Student: The target is GTP cyclohydrolase 1 feedback regulatory protein from Xenopus tropicalis: MPYVLISTQIRMETGPTIVGDEFSDTQLMAQLEADKRTVLGNNFSEYCVNEPPRVTLNKLEKLGYRVVSMTGVGQTLVWCLHKE

The starting binder is a nanobody: EVQLLESGGGEVQPGGSLRLSCAASGFAFSNAPMSWYRQAPGKQREWVSTITRKGRAYYAESVKGRFTISRDNAKNTLYLQMSSLRAEDTAVYYCAALVEEDGDDWFDYYWGQGTLVTVKP

In silico complex, binder last:
């Protein structure tokens, strides 16, 4: 996968950080130790880690990802990362 | 100094079994997710399996049901039990760790030197 999105709705100090969805790469989700959870009211799952986005970003850097963009949408911060 | 040392490779017949080990030192083993990768001649290195700190295991589709990853935190050792081996499993197998440095939320990724597994035709 060329791009990864991570996001948080919570202050940057605490998390949780959303790191994937139902179609995310299994290797990456395993390496981030993400927990899969089902979003209530939808047939949709997401992967979360119980850590602030800074920690997740530091892991992604060592896994070969680089931040290419960041934005805020409402109360959500979103980072877009790319690996080669 | 972080060190990862794989062992247990060798030659086997198709359908055979091998158990790989990775002895780890120089970091808090129980605090790192651990992975196996493999590289066949002329191919790119590919992910095989990862085990989390809590012991949850994940596998590439090509090895599901045939390989079992495990860890022994008391011995600082990662294992890969391989069964029902096929010719396409022939590769150098590498142990890898994503290691957090204390107090920094800083990470480094470390590799072993590899152990060769050959499945005879």
């Amino acid at each position: 996968m060329p791009y990864v999105l991570i996001s948080t709705q919570i202050r940057m100090e605490t998390g949780p950080t959303i790191v994937g969805d139902e179609f995310s790469d299994t290797q990456l989700m395993a390496q981030l130790e993400a927990d899969k959870r089902t979003v209530l009211g939808n047939n949709f799952s997401e992967y979360c880690v119980n850590e602030p986005p800074r920690v997740t970003l530091n892991k992604l850097e060592k896994l070969g990802y680089r931040v290419v963009s960041m934005t805020g949408v409402g109360q959500t911060l979103v980072w877009c990362l790319h690996k080669e | 100094e972080v060190q990862l040392l794989e062992s247990g490779g060798g030659e086997v017949q198709p359908g055979g079994s091998l158990r790989l080990s990775c002895a780890a030192s120089g970091f808090a083993f129980s605090n790192a997710p651990m992975s196996w990768y493999r590289q066949a001649p002329g191919k790119q290195r590919e992910w095989v399996s990862t085990i989390t700190r809590k012991g949850r295991a994940y596998y590439a589709e090509s090895v599901k049901g045939r390989f079992t990853i495990s860890r022994d935190n008391a011995k600082n050792t990662l294992y890969l039990q391989m069964s029902s081996l096929r010719a396409e499993d022939t590769a150098v197998y590498y142990c890898a760790a994503l290691v957090e440095e204390d107090g920094d939320d800083w990470f480094d990724y470390y590799w072993g030197q590899g152990t060769l597994v050959t499945v005879k035709p």

How does it sit?

Tutor: All structures and changes in binding here come from computation, not measurement. Numbering is sequential along each chain, without an antibody scheme. The binder's CDR1, CDR2 and framework residues Y37 and W47 cover the target helix bearing T26, Q27, A30 and Q31, and the following E33 and D35. CDR3 lies mainly along the target's helical stretch from R54 to L63.

Student: The first step is P33K with F107E. Binder P33 rests against target E33, and binder F107 against target V55, N58 and K59. Is the target held more firmly?

Tutor: No, far less firmly in the prediction, with no reliable pose. Both new charges look complementary to the target, but may be poor replacements for nonpolar contact. The starting design stays.

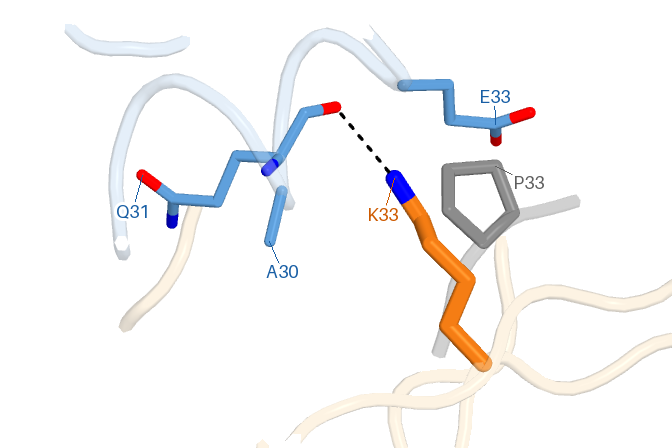
P33K near target A30, Q31 and E33, with the old side chain gray, the new one orange and target residues blue. Throughout, dashed lines are the polar contacts of just the one model drawn; some don't hold up in repeat predictions, and the text doesn't count them.

Student: Binder T50 touches target A30, and binder L98 touches target K59. Does T50H with L98D outperform the start?

Tutor: It is predicted to underperform badly and is dropped. No trustworthy pose emerges. Histidine may crowd the helix, or aspartate may be costly to bury.

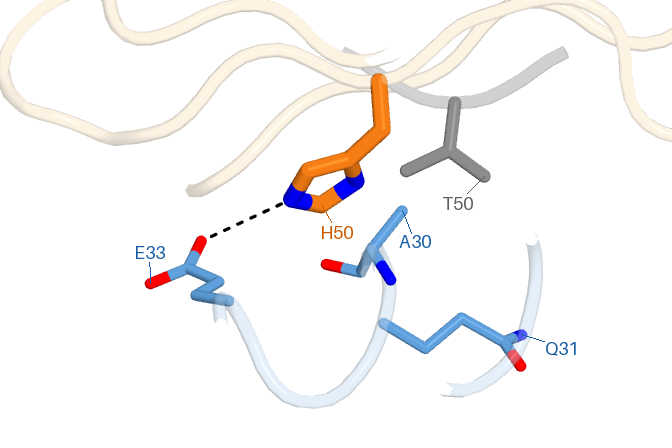
T50H beside target A30, Q31 and E33.

Student: Does P33V with Y109F gain or lose affinity? The proline meets target E33, while the tyrosine hydrogen-bonds to target Q31 and leans on L63.

Tutor: It gains predicted affinity and becomes the best design so far. Valine keeps the contact with target E33 and phenylalanine that with L63, though the hydrogen bond goes and binder L98 leaves target K59. Perhaps valine relaxes the backbone, or the site suits a ring without a hydroxyl.

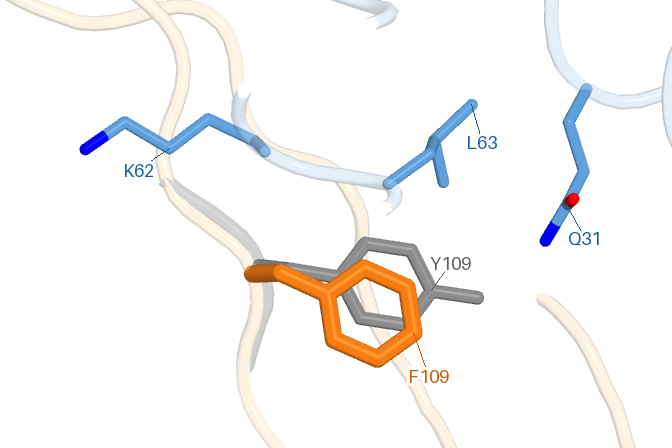
Y109F among target Q31, K62 and L63.

Student: Does G103Y with F107Y improve or spoil binding? Binder G103 has no lasting contact, and F107 lies across target V55, N58 and K59.

Tutor: Seemingly neither, as modelled, so neither is kept. Binder Y103 finds no steady partner, and Y107 retains target V55 and K59 but not N58. Another aromatic ring appears acceptable there.

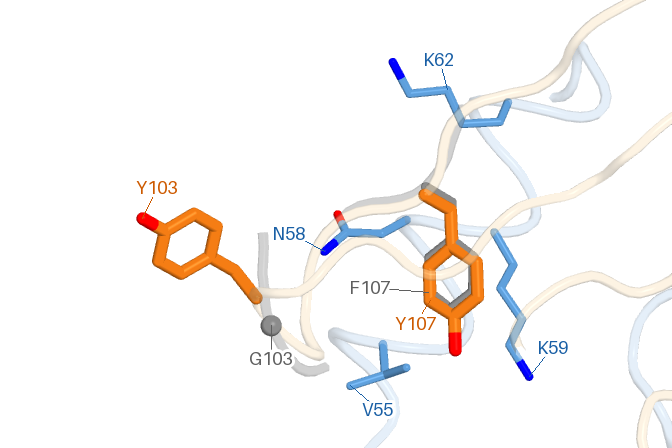
F107Y and G103Y, with target V55, N58, K59 and K62.

Student: Is Y58T with D108E favourable? Binder Y58 touches target A30, and binder D108 forms a salt bridge with target K62.

Tutor: Slightly favourable by prediction, and both carry forward. Those contacts persist, while new hydrogen bonds join binder S35 to target Q31 and binder R56 to the backbone of target E33 and A34. A small shift in seating may explain the gain.

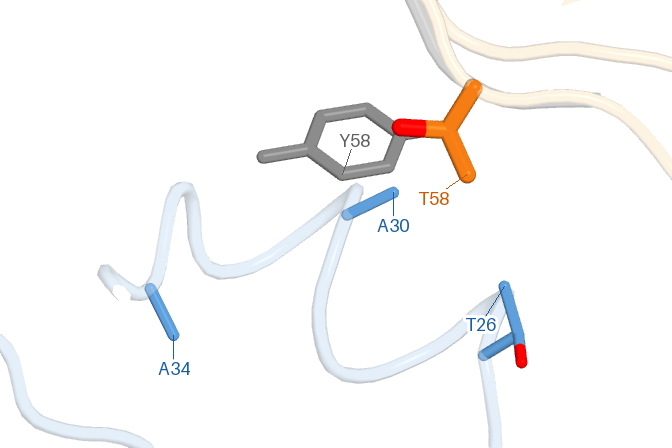
Y58T near target T26, A30 and A34.

Student: Next come T58Y, at that contact with target A30, and D104T, where the aspartate only grazes target R54. Is the grip firmer than in the best design so far?

Tutor: No, it is computed to be about as firm, and the pair is set aside. The tyrosine reaches target T26 and A30, and binder T104 has no steady partner. The newly gained hydrogen bonds disappear, so they alone don't account for the outcomes.

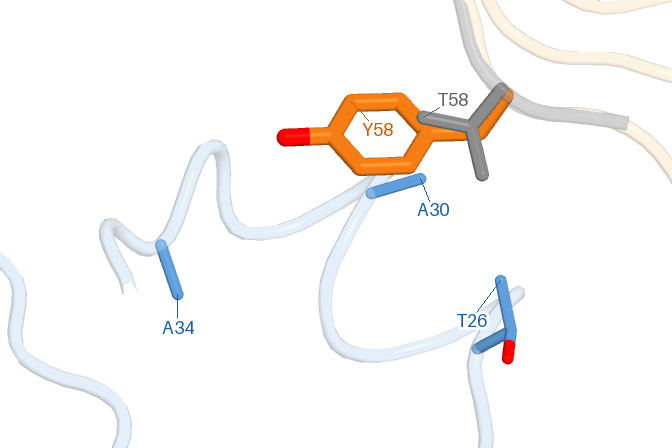
T58Y with target T26, A30 and A34.

Student: Binder E108 pairs with target K62, and binder F109 sits against target L63. Does E108D with F109L outperform the best design so far?

Tutor: They are predicted to perform alike, so nothing changes. Aspartate keeps the salt bridge, suggesting either acid serves. Leucine merely brushes target K62, and binder S35 loses its hydrogen bond, but binder W106 settles against target N58 and K62, possibly compensating.

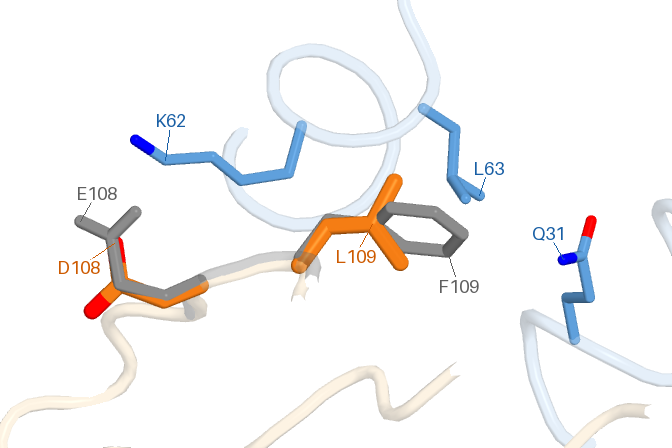
F109L and E108D near target Q31, K62 and L63.

Student: What happens to affinity with K54D and D105W? Binder K54 skims target E33. Binder D105 forms a salt bridge with target R54, touches V55 and makes a backbone hydrogen bond to N58.

Tutor: Predicted affinity is conserved, and neither substitution is adopted. Tryptophan keeps the backbone bond and spreads over target P52, R54 and V55. That surface may offset the lost salt bridge and the like charges of binder D54 and target E33.

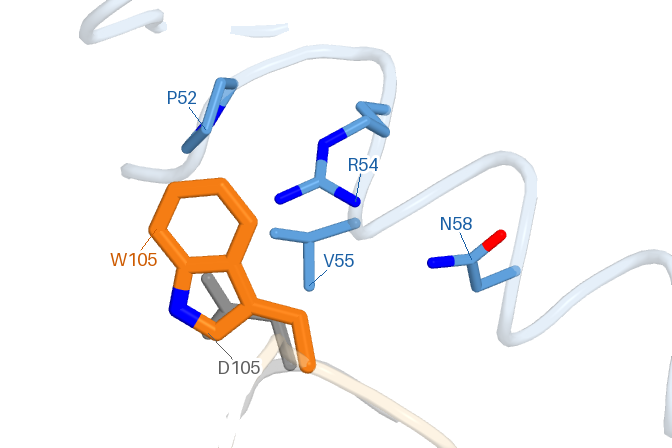
D105W with target P52, R54, V55 and N58.

Student: Does R56K with T58Y tend to help or harm? The arginine bonds to the backbone of target E33 and A34 and pairs with D35; the threonine meets target A30.

Tutor: Neither, in the model, so the best design so far stands. Lysine scarcely reaches target D35, and tyrosine keeps A30. The contacts don't explain why losing the arginine's bonds costs so little.

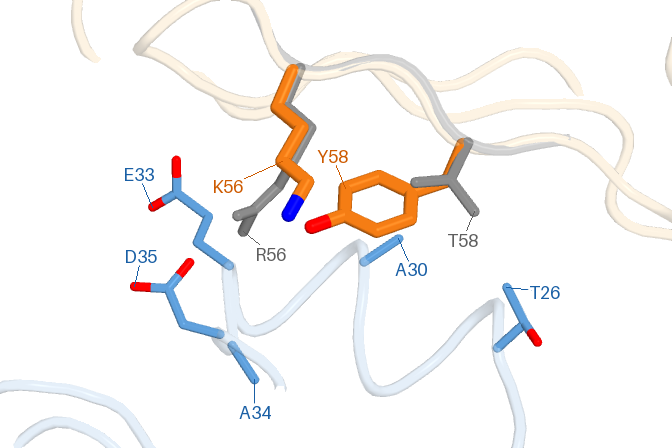
R56K and T58Y near target T26, A30, E33, A34 and D35.

Student: Is V33N with D105A favourable or unfavourable? The valine touches target E33, and the aspartate engages target R54, V55 and N58.

Tutor: Strongly unfavourable in the prediction, and discarded. Alanine keeps target V55 and N58 but loses the R54 salt bridge. Asparagine still touches target E33 and bonds to the backbone of Q31, which loses its contacts with binder Y37 and T50. Either that disturbance or removing the charge without adding bulk could be responsible.

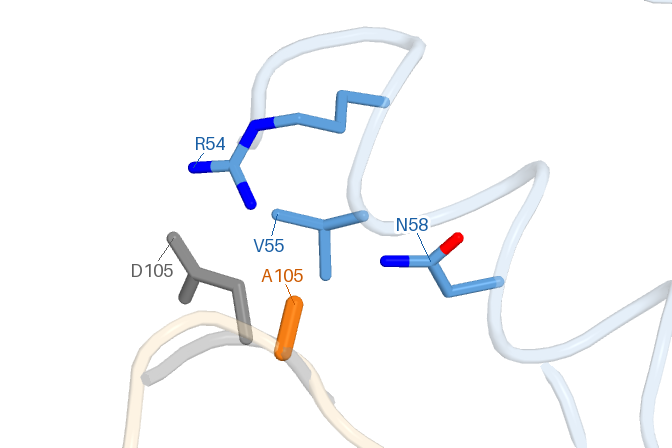
D105A beside target R54, V55 and N58.

Student: Binder R53 has a salt bridge and a backbone hydrogen bond with target E33, but lies near the positive target K59. Binder F109 contacts target L63. Does R53H with F109Q hold the target more firmly?

Tutor: No, the expected hold is far weaker, and both are dropped. Histidine hydrogen-bonds to target E33 without the salt bridge, and glutamine only grazes target Q31, K62 and L63. Since leucine at binder 109 also gave up L63 with little effect, the lost bridge or glutamine's polarity seems a likelier cause.

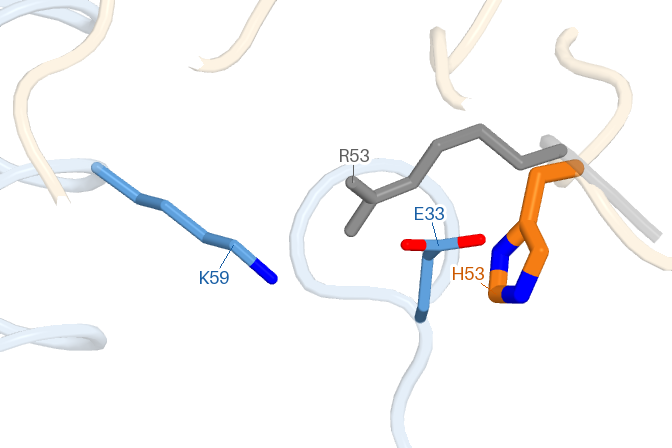
R53H with target E33 and K59.

Student: Does V33H with R56V outperform the best design so far? The valine rests on target E33, and the arginine spans target E33, A34 and D35.

Tutor: It underperforms heavily as computed and is not kept. The pose is too uncertain to read contacts from. Histidine may fit poorly at binder 33, or valine may fail to replace a long, positive side chain.

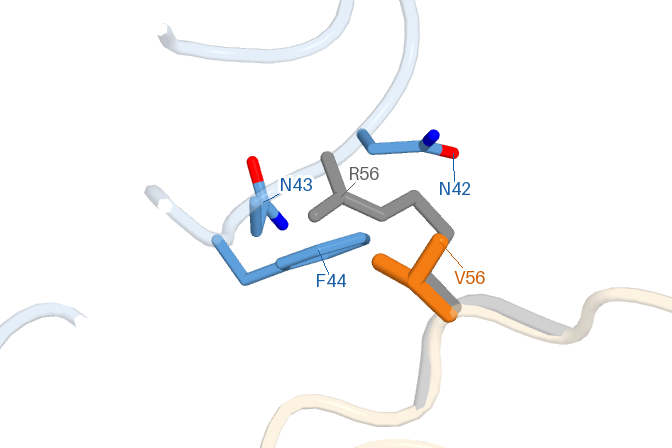
R56V, with the old binder laid onto the new pose, near target N42, N43 and F44.

Student: Does S30T with W106L gain or lose affinity? Binder S30 has no stable contact, and W106 just brushes target K62.

Tutor: It gains a little predicted affinity, and both substitutions carry forward. Threonine also lacks a steady partner, and leucine lightly touches target N58. These contacts offer no clear explanation.

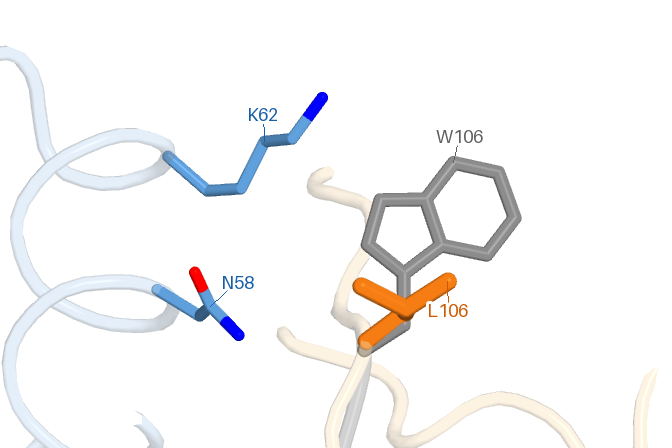
W106L near target N58 and K62.

Student: Does V33I with D102P improve or spoil binding? The valine contacts target E33, while the aspartate has no regular partner.

Tutor: It seems to do neither in the prediction and is left behind. Isoleucine meets target E33 as valine does, and proline makes no lasting contact. Binder 33 apparently has room for a slightly larger branched side chain.

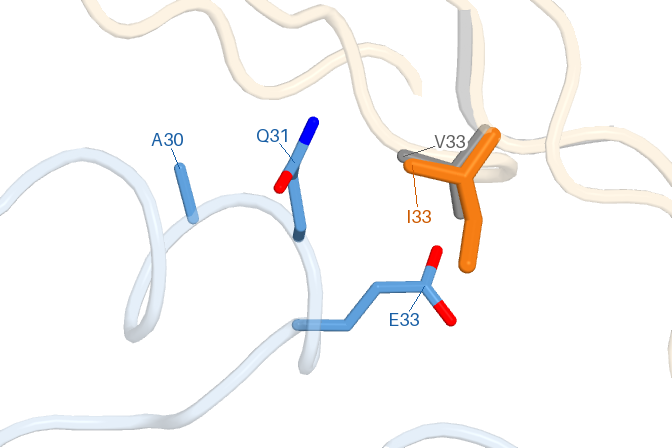
V33I beside target A30, Q31 and E33.

Student: Is T50N with F107D favourable or unfavourable? The threonine lies against target A30 and Q31, and the phenylalanine against target V55, N58 and K59.

Tutor: It is predicted to be very unfavourable, with no dependable pose, and is dropped. Both steps placing an acid at binder 107 fare badly, but so do both replacing binder T50, so the blame cannot be assigned.

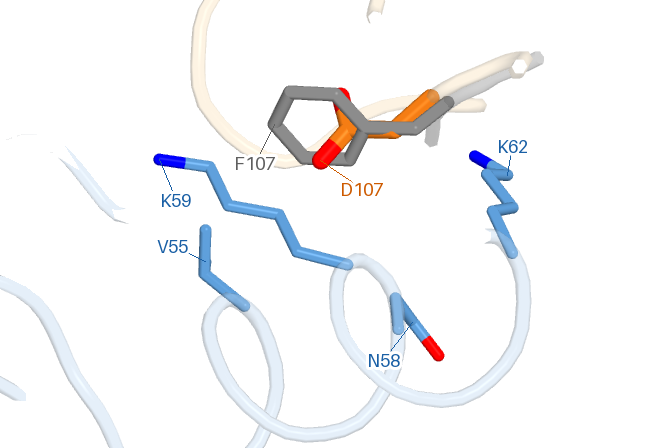
F107D among target V55, N58, K59 and K62.

Student: Which design is best overall?

Tutor: The one carrying S30T, P33V, Y58T, W106L, D108E and Y109F. It has a confidently modelled interface and is predicted to bind far better than the start: EVQLLESGGGEVQPGGSLRLSCAASGFAFTNAVMSWYRQAPGKQREWVSTITRKGRATYAESVKGRFTISRDNAKNTLYLQMSSLRAEDTAVYYCAALVEEDGDDLFEFYWGQGTLVTVKP

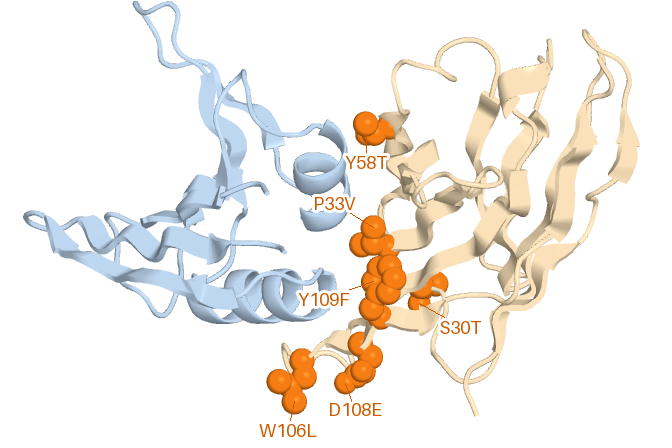
The whole final complex, with the target pale blue, the binder pale orange and side chains that differ from the start as orange spheres.

Student: What does this target want from a binder?

Tutor: Substitutions come in pairs here, so individual preferences are inferences. Against target T26 to Q31, the predictions favour keeping binder T50, alongside the untested S35, Y37 and W47; binder 58 accepts threonine or tyrosine. Around target E33 and D35, they favour valine or isoleucine at binder 33, arginine at 53, and arginine or lysine at 56.

Along the other helix, they favour an aromatic ring at binder 107 over target V55 and K59, either acid at binder 108 for target K62, and a hydrophobic residue at binder 109 near target L63. Binder 105 can meet target R54 with aspartate's charge or tryptophan's broad surface.

The predictions argue against swapping the binder's nonpolar contacts at 33, 98, 107 and 109 for charged or strongly polar side chains, even beside an opposite charge. They also counsel against histidine or asparagine at binder 50, removing the positive charge at 53 or 56, and trimming 105 to alanine.